Engineer: The target is a YCII-related domain-containing protein from Tremellomycetes: MPRFLCYCPDYPDSLEKRFSVRPQHLVAAKADLDSGVQSAQPPLCVHGVPFLPRIGTKQRDAVLPEGTPNIAGSFMIYRFDSIEECWARLKADVYWTAGVWDKERMEVEELIG

The starting antibody Fv, numbered sequentially along each chain, is: VH: QVQLQHSGGGLEQPGGSLRISCAASGFSVSYYAMSWVRQAPGKGLQWVSTISYDGSSTHYADSVRGRFTVSRDTSKNMVYLQMNSLRVEDTALYYCVKQNFYLDFWGQGTLVTVSS VL: DIQMTQSPATLSVSPGETVTLSCRASQSVHNYFAWYRHKAGQAPMILVSGTFGRVSGAPARFSGSGYGTEFTLTITSLQSEDFAVYYCLQYLKYPTTFGQGTKVEVK

In silico complex, binder last:
């Protein structure tokens, strides 16, 4: 089953919205990370983490409320039979439907291996 | 529906202890910062304490630091405020508050009275 | 600690008037501030956030503005439920701090 790199940057000023819908996102993400355990198969999600704004950008140096993580988007590695199925999963995510991920900057690439 | 149900308020003597509780429904306390805010009779709102969204840190107003402890039980979806070494000036209506950046949703409050 | 100072302390007005309440922070909180209405016998209600504007569920007659140290809440066409105490809040730094309150009362 092919693996896909998923680069899902957030819209500017989306942190509150991200945290408001994060419980729904995390339920789905955990299901993808835990998929295949019952069937002794590899999980759909190989890896998933939020990422920092790039060093040298205004967002990296933004003043945020104390204790707020500075998140610029999501990174995942998914297993699907096709890139179309991978995009279908991303478009079903609450971060897509609620407008957290910047649909115009998302990228999906098939990985070697 | 988001709801915050208070319990555990009452009367104590100075130097005593009390634990107040907040039961959350409609969201999980494991995903949000949870705060306590109080209002003494005839006074304004005063922030008391916050437990961070991931439970990794706690924060306290100077007037309660070292005497009060905020905690949570994510399996029961509960937030607690353990109040030790109580003083008359701790007399207030105590609100449990869900926090998403700002203080987003408030419970009805529970009254704590400290008098001899 | 960041002090939040509200003015006026009390405002006596008639229903249907438009009013503006002020809040000043002792140091910049950028746009990390909020306004609350507190009616007697009820929990405080969030009205406006500096980062997100009027909060969902808050009446359209409430609007806020400000950045840095000076903030305002405008209430157009006061309704009976608006005779209450209003608090500003900064949430940039711990300790999180409220202003002392502005009481809006019927003239």
């Amino acid at each position: 089953m092919p693996r896909f790199l998923c680069y899902c940057p957030d819209y500017p000023d989306s942190l509150e919205k991200r945290f408001s819908v994060r419980p729904q996102h995390l339920v789905a993400a955990k299901a993808d990370l835990d998929s295949g355990v019952q069937s002794a198969q590899p999980p759909l999600c190989v890896h998933g983490v939020p990422f920092l704004p790039r060093i040298g950008t205004k967002q990296r140096d933004a003043v945020l409320p104390e204790g707020t993580p500075n998140i610029a988007g999501s990174f995942m590695i998914y297993r699907f039979d096709s890139i179309e199925e991978c995009w279908a999963r991303l478009k079903a995510d609450v971060y897509w439907t609620a407008g957290v991920w910047d649909k115009e900057r998302m990228e999906v690439e098939e990985l070697i291996g | 529906q988001v709801q915050l149900q208070h319990s555990g308020g009452g009367l104590e003597q100075p130097g005593g202890s009390l634990r107040i509780s907040c039961a959350a429904s409609g969201f999980s306390v494991s995903y949000y910062a949870m705060s306590w805010v109080r209002q003494a009779p005839g006074k304004g709102l005063q922030w008391v304490s916050t437990i961070s969204y991931d439970g990794s840190s706690t924060h306290y107003a100077d007037s309660v630091r070292g005497r009060f402890t905020v905690s949570r039980d994510t399996s029961k979806n509960m937030v607690y405020l353990q109040m030790n070494s109580l003083r008359v000036e701790d007399t207030a209506l105590y609100y449990c508050v869900k926090q998403n950046f700002y203080l987003d949703f408030w419970g009805q409050g529970t009254l704590v009275t400290v008098s001899s | 600690d960041i002090q939040m100072t509200q003015s006026p302390a009390t405002l006596s007005v008639s229903p249907g008037e438009t009013v503006t309440l002020s809040c000043r922070a002792s140091q910049s909180v950028h746009n990390y501030f909020a306004w609350y209405r507190h009616k007697a016998g009820q929990a405080p209600m969030i009205l406006v956030s500096g980062t997100f504007g009027r909060v969902s569920g808050a009446p359209a007659r409430f609007s806020g503005s400000g950045y840095g140290t000076e903030f305002t809440l405008t209430i157009t066409s006061l309704q009976s439920e608006d005779f209450a105490v209003y608090y500003c809040l900064q949430y940039l730094k711990y300790p999180t701090t409220f202003g002392q309150g502005t009481k809006v009362e019927v003239k």

Analyst: All the structures and binding effects we discuss are computed predictions, not measurements.

Engineer: VH Y31, in CDR-H1, rests against the target's P23 and L26. What does Y31G do?

Analyst: It is predicted to bind worse, so the parent sequence stays. The variant has no reliable pose, but glycine has no side chain to cover those nonpolar helix residues, which probably explains the loss.

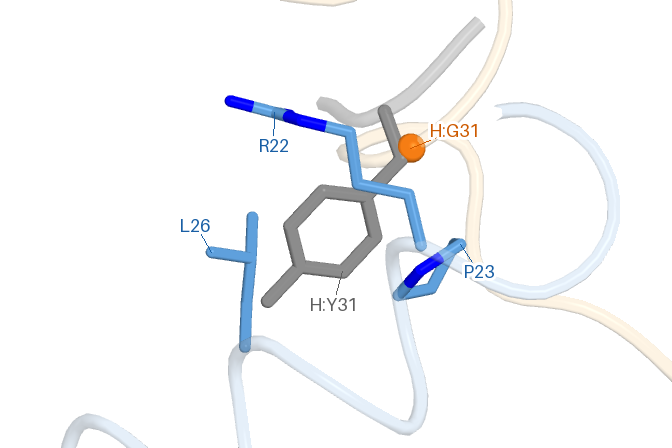
VH Y31G near target R22, P23 and L26, with the old side chain in gray, the new residue in orange and the target in blue. In every panel, a dashed line is a polar contact in that particular model; the text counts only contacts that most of the models share.

Engineer: VL Y32, in CDR-L1, hydrogen-bonds to the target's V63 backbone and lies against V63, L64 and P65. VL Y94, in CDR-L3, touches target E66 and bonds to it through its own backbone. How about Y32R with Y94W?

Analyst: That pair is predicted to bind far worse, and its placement is uncertain. Arginine may be a poor substitute for a ring against a nonpolar loop, though either mutation could be responsible.

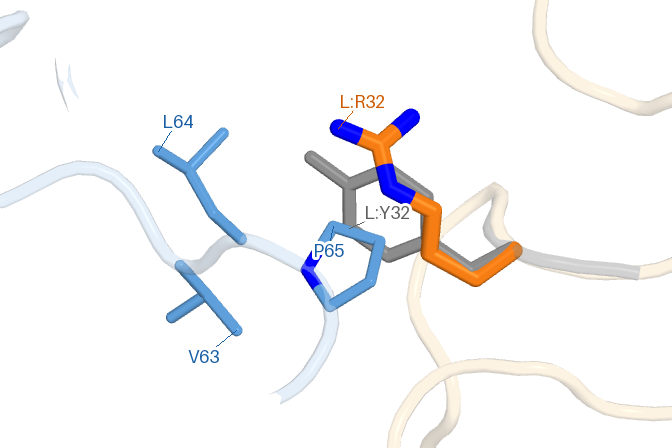
VL Y32R, overlaid on the parent's pose, beside target V63, L64 and P65.

Engineer: VL L92 shares a backbone-to-backbone hydrogen bond with target E66. What if L92Y is paired with VL Y94N, at the other E66 contact?

Analyst: Predicted binding is far worse, with no dependable pose. Backbone bonds can survive a substitution in principle, but new side chains may shift the loop that presents them.

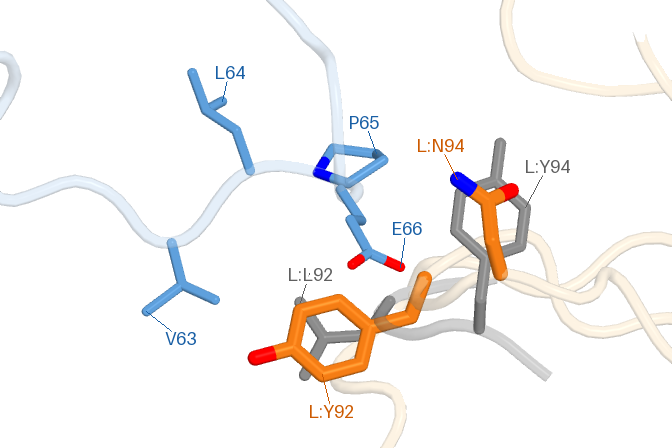
VL L92Y and Y94N beside target V63 through E66.

Engineer: And VL Y94L alone, replacing the tyrosine against target E66?

Analyst: This variant is also predicted to bind far worse. It cannot be placed with confidence, but the single mutation shows that the side chain matters here, even though the hydrogen bond comes from the backbone.

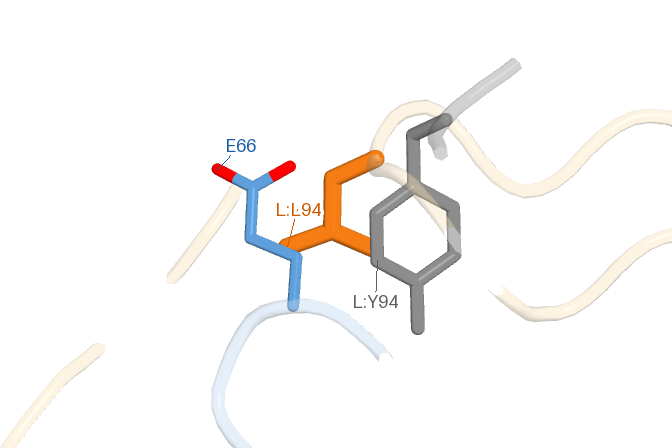
VL Y94L next to target E66.

Engineer: Next come VH Y53A and VL Y32I, Y91Q and Y94F. On the target, VH Y53 touches F19 and P69, while VL Y32 covers V63 to P65, Y91 meets P65 and Y94 meets E66.

Analyst: Together they are predicted to bind far worse, and no trustworthy pose emerges. Replacing four interface tyrosines probably removes too much packing, but I cannot apportion the loss.

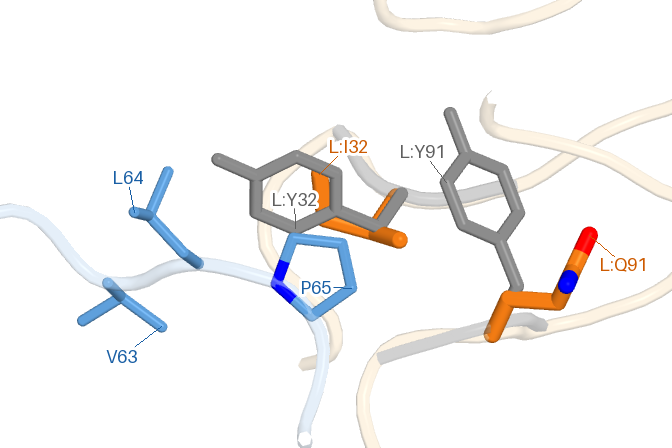
VL Y32I and Y91Q, overlaid on the parent's pose, with target V63, L64 and P65.

Engineer: VH Y102, in CDR-H3, touches and hydrogen-bonds to target E16. What about Y102F, with VL Y94R at the E66 contact?

Analyst: Predicted binding is about the same, and the parent sequence is retained. VH F102 makes no lasting contact, while VL R94 preserves the backbone bond and packing with E66. VH Y32 also loses its bond to the target's S20 backbone, and VH Y53 leaves F19. Arginine's length and charge may suit the glutamate, though the two mutations could be offsetting each other.

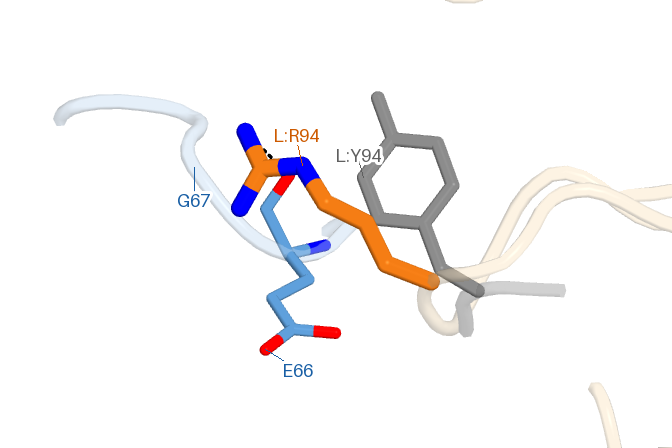
VL Y94R beside target E66 and G67.

Engineer: Suppose both VL residues bonded to target E66 change, as L92F and Y94W.

Analyst: The variant is predicted to bind far worse. Without a credible pose, I can only suggest that the larger rings crowd CDR-L3 where it meets the target loop.

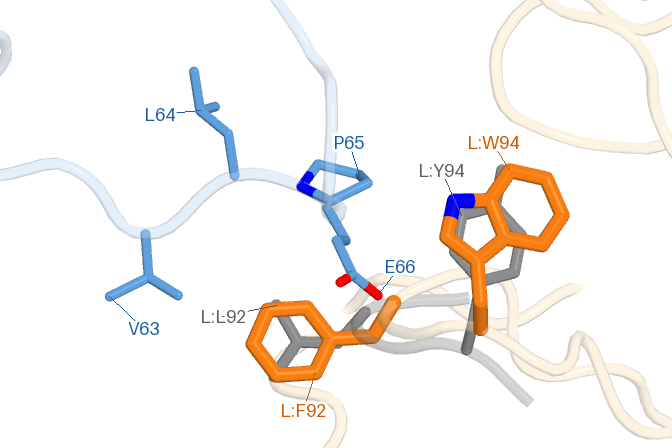
VL L92F and Y94W with target V63 through E66.

Engineer: VL N31, in CDR-L1, has no consistent contact with the target. What does N31K do?

Analyst: It is predicted to bind better and becomes the parent sequence. The lysine forms a salt bridge with target E16, probably because it supplies the reach and positive charge that asparagine lacks. That appears to outweigh losing VH Y32's bond to the S20 backbone and VH Y53's contact with F19.

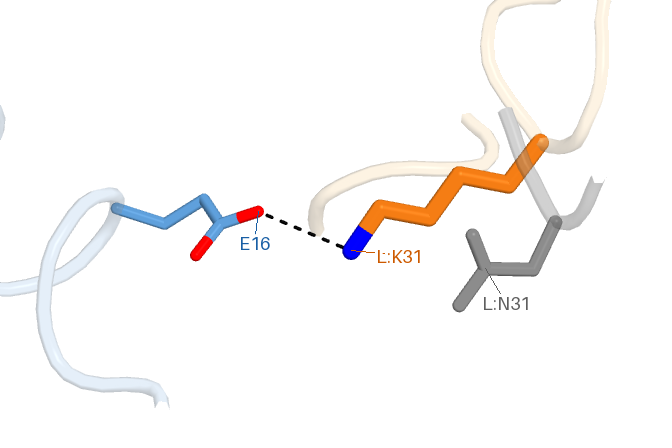
VL N31K and target E16.

Engineer: Now take VH Y31D with VL H30R. The tyrosine lies on target P23 and L26, and the histidine on V63.

Analyst: These are predicted to bind worse. VH D31 keeps P23 but loses L26. VL R30 still touches V63, although VL Y32 stops packing there. A short, charged aspartate seems ill suited to the nonpolar patch, but the arginine may contribute too.

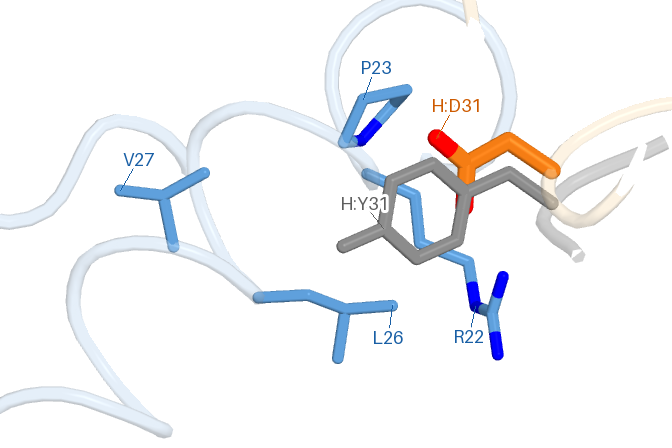
VH Y31D near target R22, P23, L26 and V27.

Engineer: What about VH Y31N at that same patch, together with VL Y94P at the E66 contact?

Analyst: The prediction is for far worse binding, with the pose unresolved. Proline lacks a backbone NH, so it could break the bond to target E66, and asparagine offers little nonpolar surface. Both may matter.

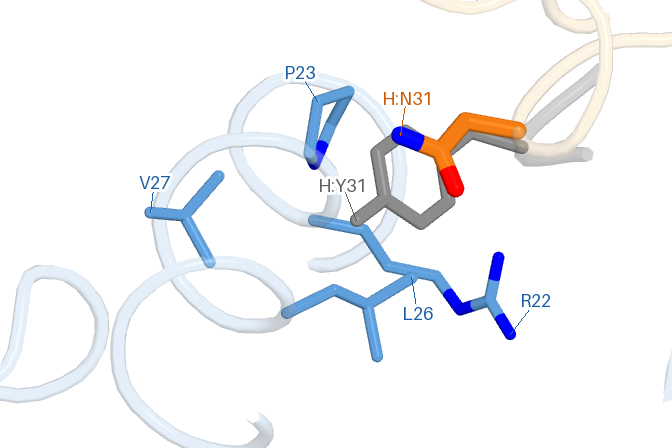
VH Y31N facing target R22, P23, L26 and V27.

Engineer: VH F101 contacts target E16, F19 and T68, and VL T51, in CDR-L2, touches E16. How do F101L and T51S fare?

Analyst: They are predicted to bind better, and both join the parent sequence. VH L101 keeps E16 and F19 but gives up T68, while VL S51 stays against E16. VH N100 gains a hydrogen bond to the F19 backbone, and VH Y53 loses P69. Smaller side chains may let the helix settle differently, though neither mutation can be credited alone.

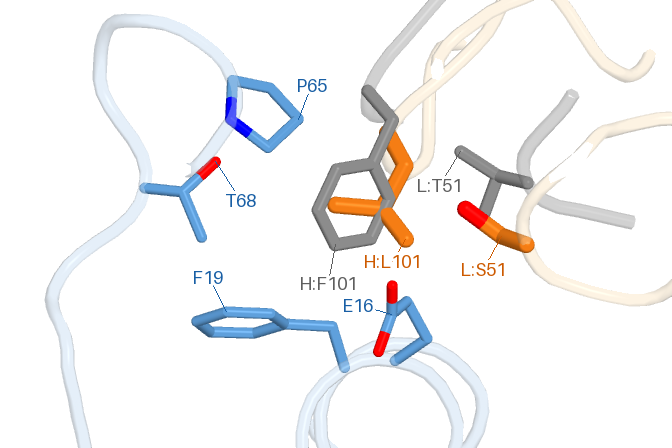
VH F101L and VL T51S among target E16, F19, P65 and T68.

Engineer: Consider VH N100W and L101S with VL F52V and Y94F. On the target, N100 bonds to the F19 backbone, L101 touches E16 and F19, F52 touches E16 and S20, and Y94 holds E66.

Analyst: This combination is predicted to bind worse. VH W100 lies against E16, F19 and S20 but loses the hydrogen bond, VH S101 only grazes P65, and VL V52 has no stable contact. VL F94 retains both E66 interactions, so these do not require the tyrosine hydroxyl. New packing by VH Y53 on P69 and VL K93 on E66 apparently cannot repay the losses along the helix.

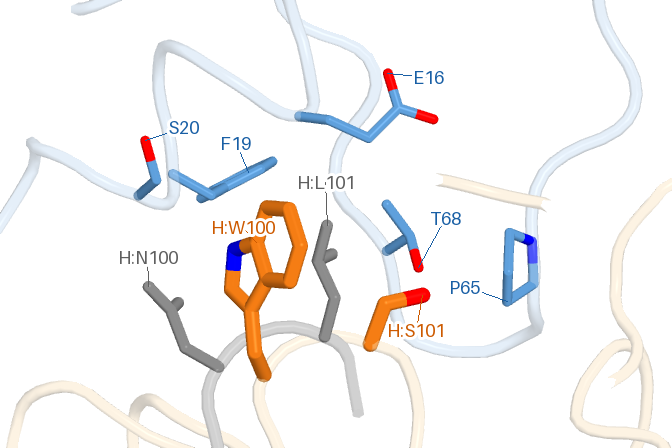
VH N100W and L101S with target E16, F19, S20, P65 and T68.

Engineer: In the parent sequence, VH Y31 now reaches target P23, L26 and V27, while VL F33 makes no regular contact. What about VH Y31L plus VL F33L?

Analyst: Binding is predicted to be worse. VH L31 just brushes R22 and L26, and VL L33 stays off the target. VH N100 gains packing on F19, but VH Y53 loses R22 and VL L92 loses V63. The cause could be thinner coverage of the helix, or an indirect effect of VL L33 on CDR-L1.

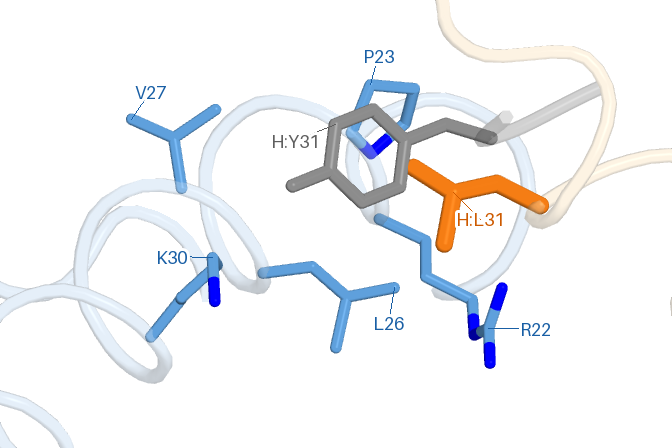
VH Y31L near target R22, P23, L26, V27 and K30.

Engineer: Another variant combines VH Y31L, Y53E and L103P with VL V55A. Y31 covers that same patch, and Y53, in CDR-H2, leans on target R22. Neither L103 nor V55 has a persistent target contact.

Analyst: It is predicted to bind better, so all four enter the parent sequence. VH E53 makes a salt bridge with R22, and VH L31 sits on P23 and L26, without V27. VH P103 and VL A55 remain out of contact, and VL L92 loses V63. The charge pair is a plausible reason, though it is not isolated. Since Y31L also appears in a variant that does worse, its own effect is unclear.

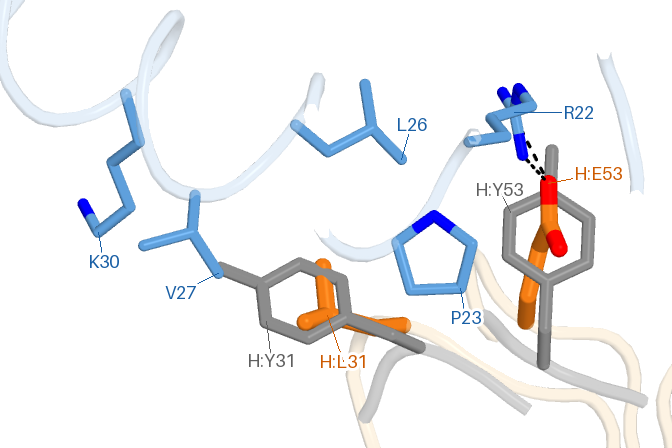
VH Y31L and Y53E with target R22, P23, L26, V27 and K30.

Engineer: With VH E53 bridging to target R22 and VL S51 touching E16, what happens with E53H and S51E?

Analyst: The pair is predicted to bind worse. VH H53 hydrogen-bonds to R22 in place of the salt bridge, and VL E51 sits against E16, bringing two negative charges together. Both changes probably weaken the electrostatic match.

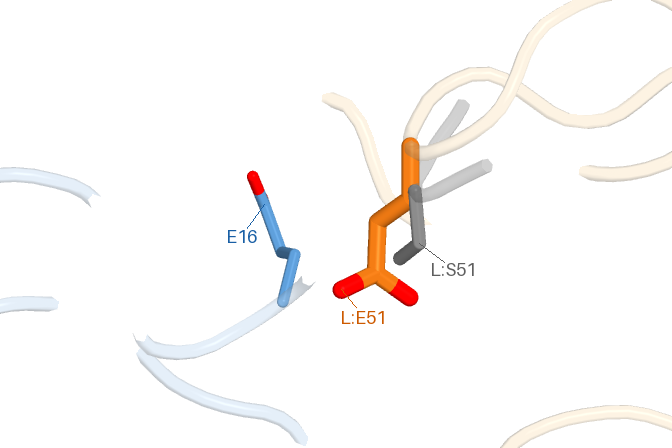
VL S51E beside target E16.

Engineer: How about VH E53K and N100W with VL S51R and Y91I? The old residues meet target R22, the F19 backbone, E16 and P65, respectively.

Analyst: Far worse binding is predicted, and the pose is too uncertain to read. VH K53 might repel R22, while the others could disturb bonding or packing. With four mutations, this says little about whether VL R51 alone would suit E16.

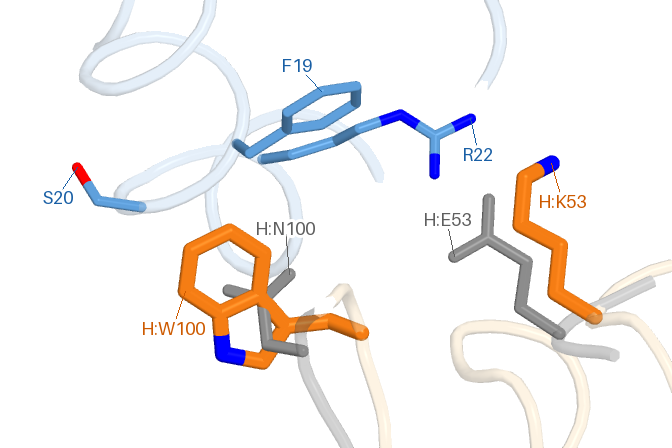
VH N100W and E53K near target F19, S20 and R22.

Engineer: Take VH E53Y with VL H30K, K31N and S51E. E53 and K31 form the salt bridges to target R22 and E16, H30 touches V63, and S51 touches E16.

Analyst: This variant is predicted to bind far worse and is not carried forward. Both salt bridges disappear. VH Y53 returns to F19 and P69, and neither VL N31 nor E51 holds a contact. VL K30 bonds to the V63 backbone and VL K93 gains E66, but VH N100 loses its F19 bond and VL Y32 its V63 packing. The missing charge pairs are the likeliest explanation.

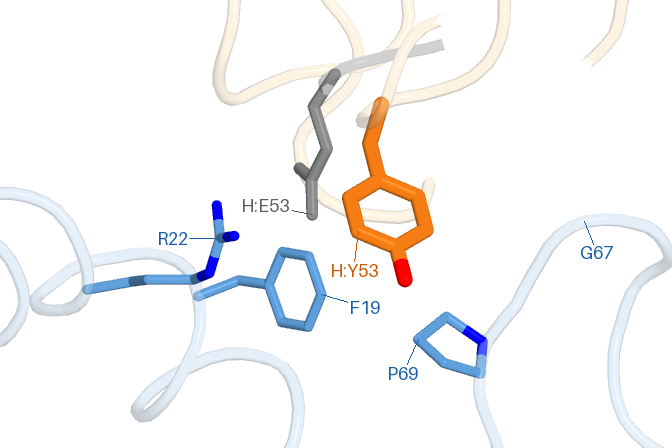
VH E53Y with target F19, R22, G67 and P69.

Engineer: Which design is best overall?

Analyst: The one carrying VH Y31L, Y53E, F101L and L103P with VL N31K, T51S and V55A. It is predicted to bind far better than the start, with a confidently modelled interface: VH: QVQLQHSGGGLEQPGGSLRISCAASGFSVSLYAMSWVRQAPGKGLQWVSTISEDGSSTHYADSVRGRFTVSRDTSKNMVYLQMNSLRVEDTALYYCVKQNLYPDFWGQGTLVTVSS VL: DIQMTQSPATLSVSPGETVTLSCRASQSVHKYFAWYRHKAGQAPMILVSGSFGRASGAPARFSGSGYGTEFTLTITSLQSEDFAVYYCLQYLKYPTTFGQGTKVEVK

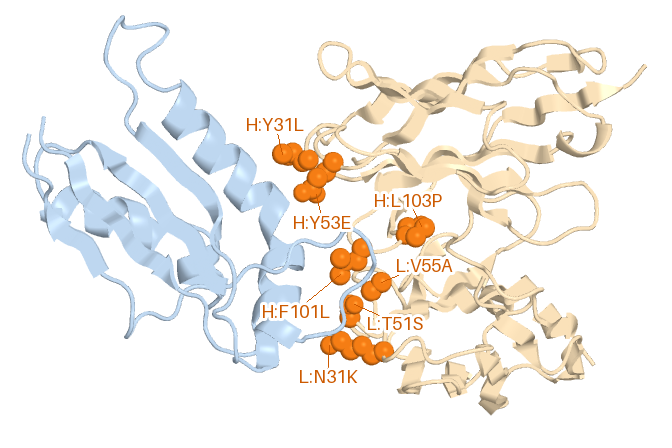
The final complex, with the target in pale blue, the binder in pale orange and side chains that differ from the start as orange spheres.

Engineer: So what does this target want from a binder?

Analyst: Along its helix, the predictions favor complementary charges: lysine at VL 31 for E16, which has the most direct support, and glutamate at VH 53 for R22. They also favor a sizable hydrophobic side chain at VH 31 over P23 and L26, with VH Y32 against P23, VH N100 bonding to the F19 backbone, and VL S51 and F52 beside E16.

On the target's V63 to E66 loop, they favor keeping the rings of VL H30, Y32 and Y91, and the backbone bonds from VL L92 and Y94. Arginine or phenylalanine at VL 94 can preserve the E66 contacts, but neither shows a gain.

The predictions argue against leucine at VL 94 and glycine at VH 31. Less certainly, because other mutations accompany them, they disfavor small polar residues at VH 31, tryptophan or proline at VL 94, larger rings at VL 92, and like charges facing the target's E16 or R22.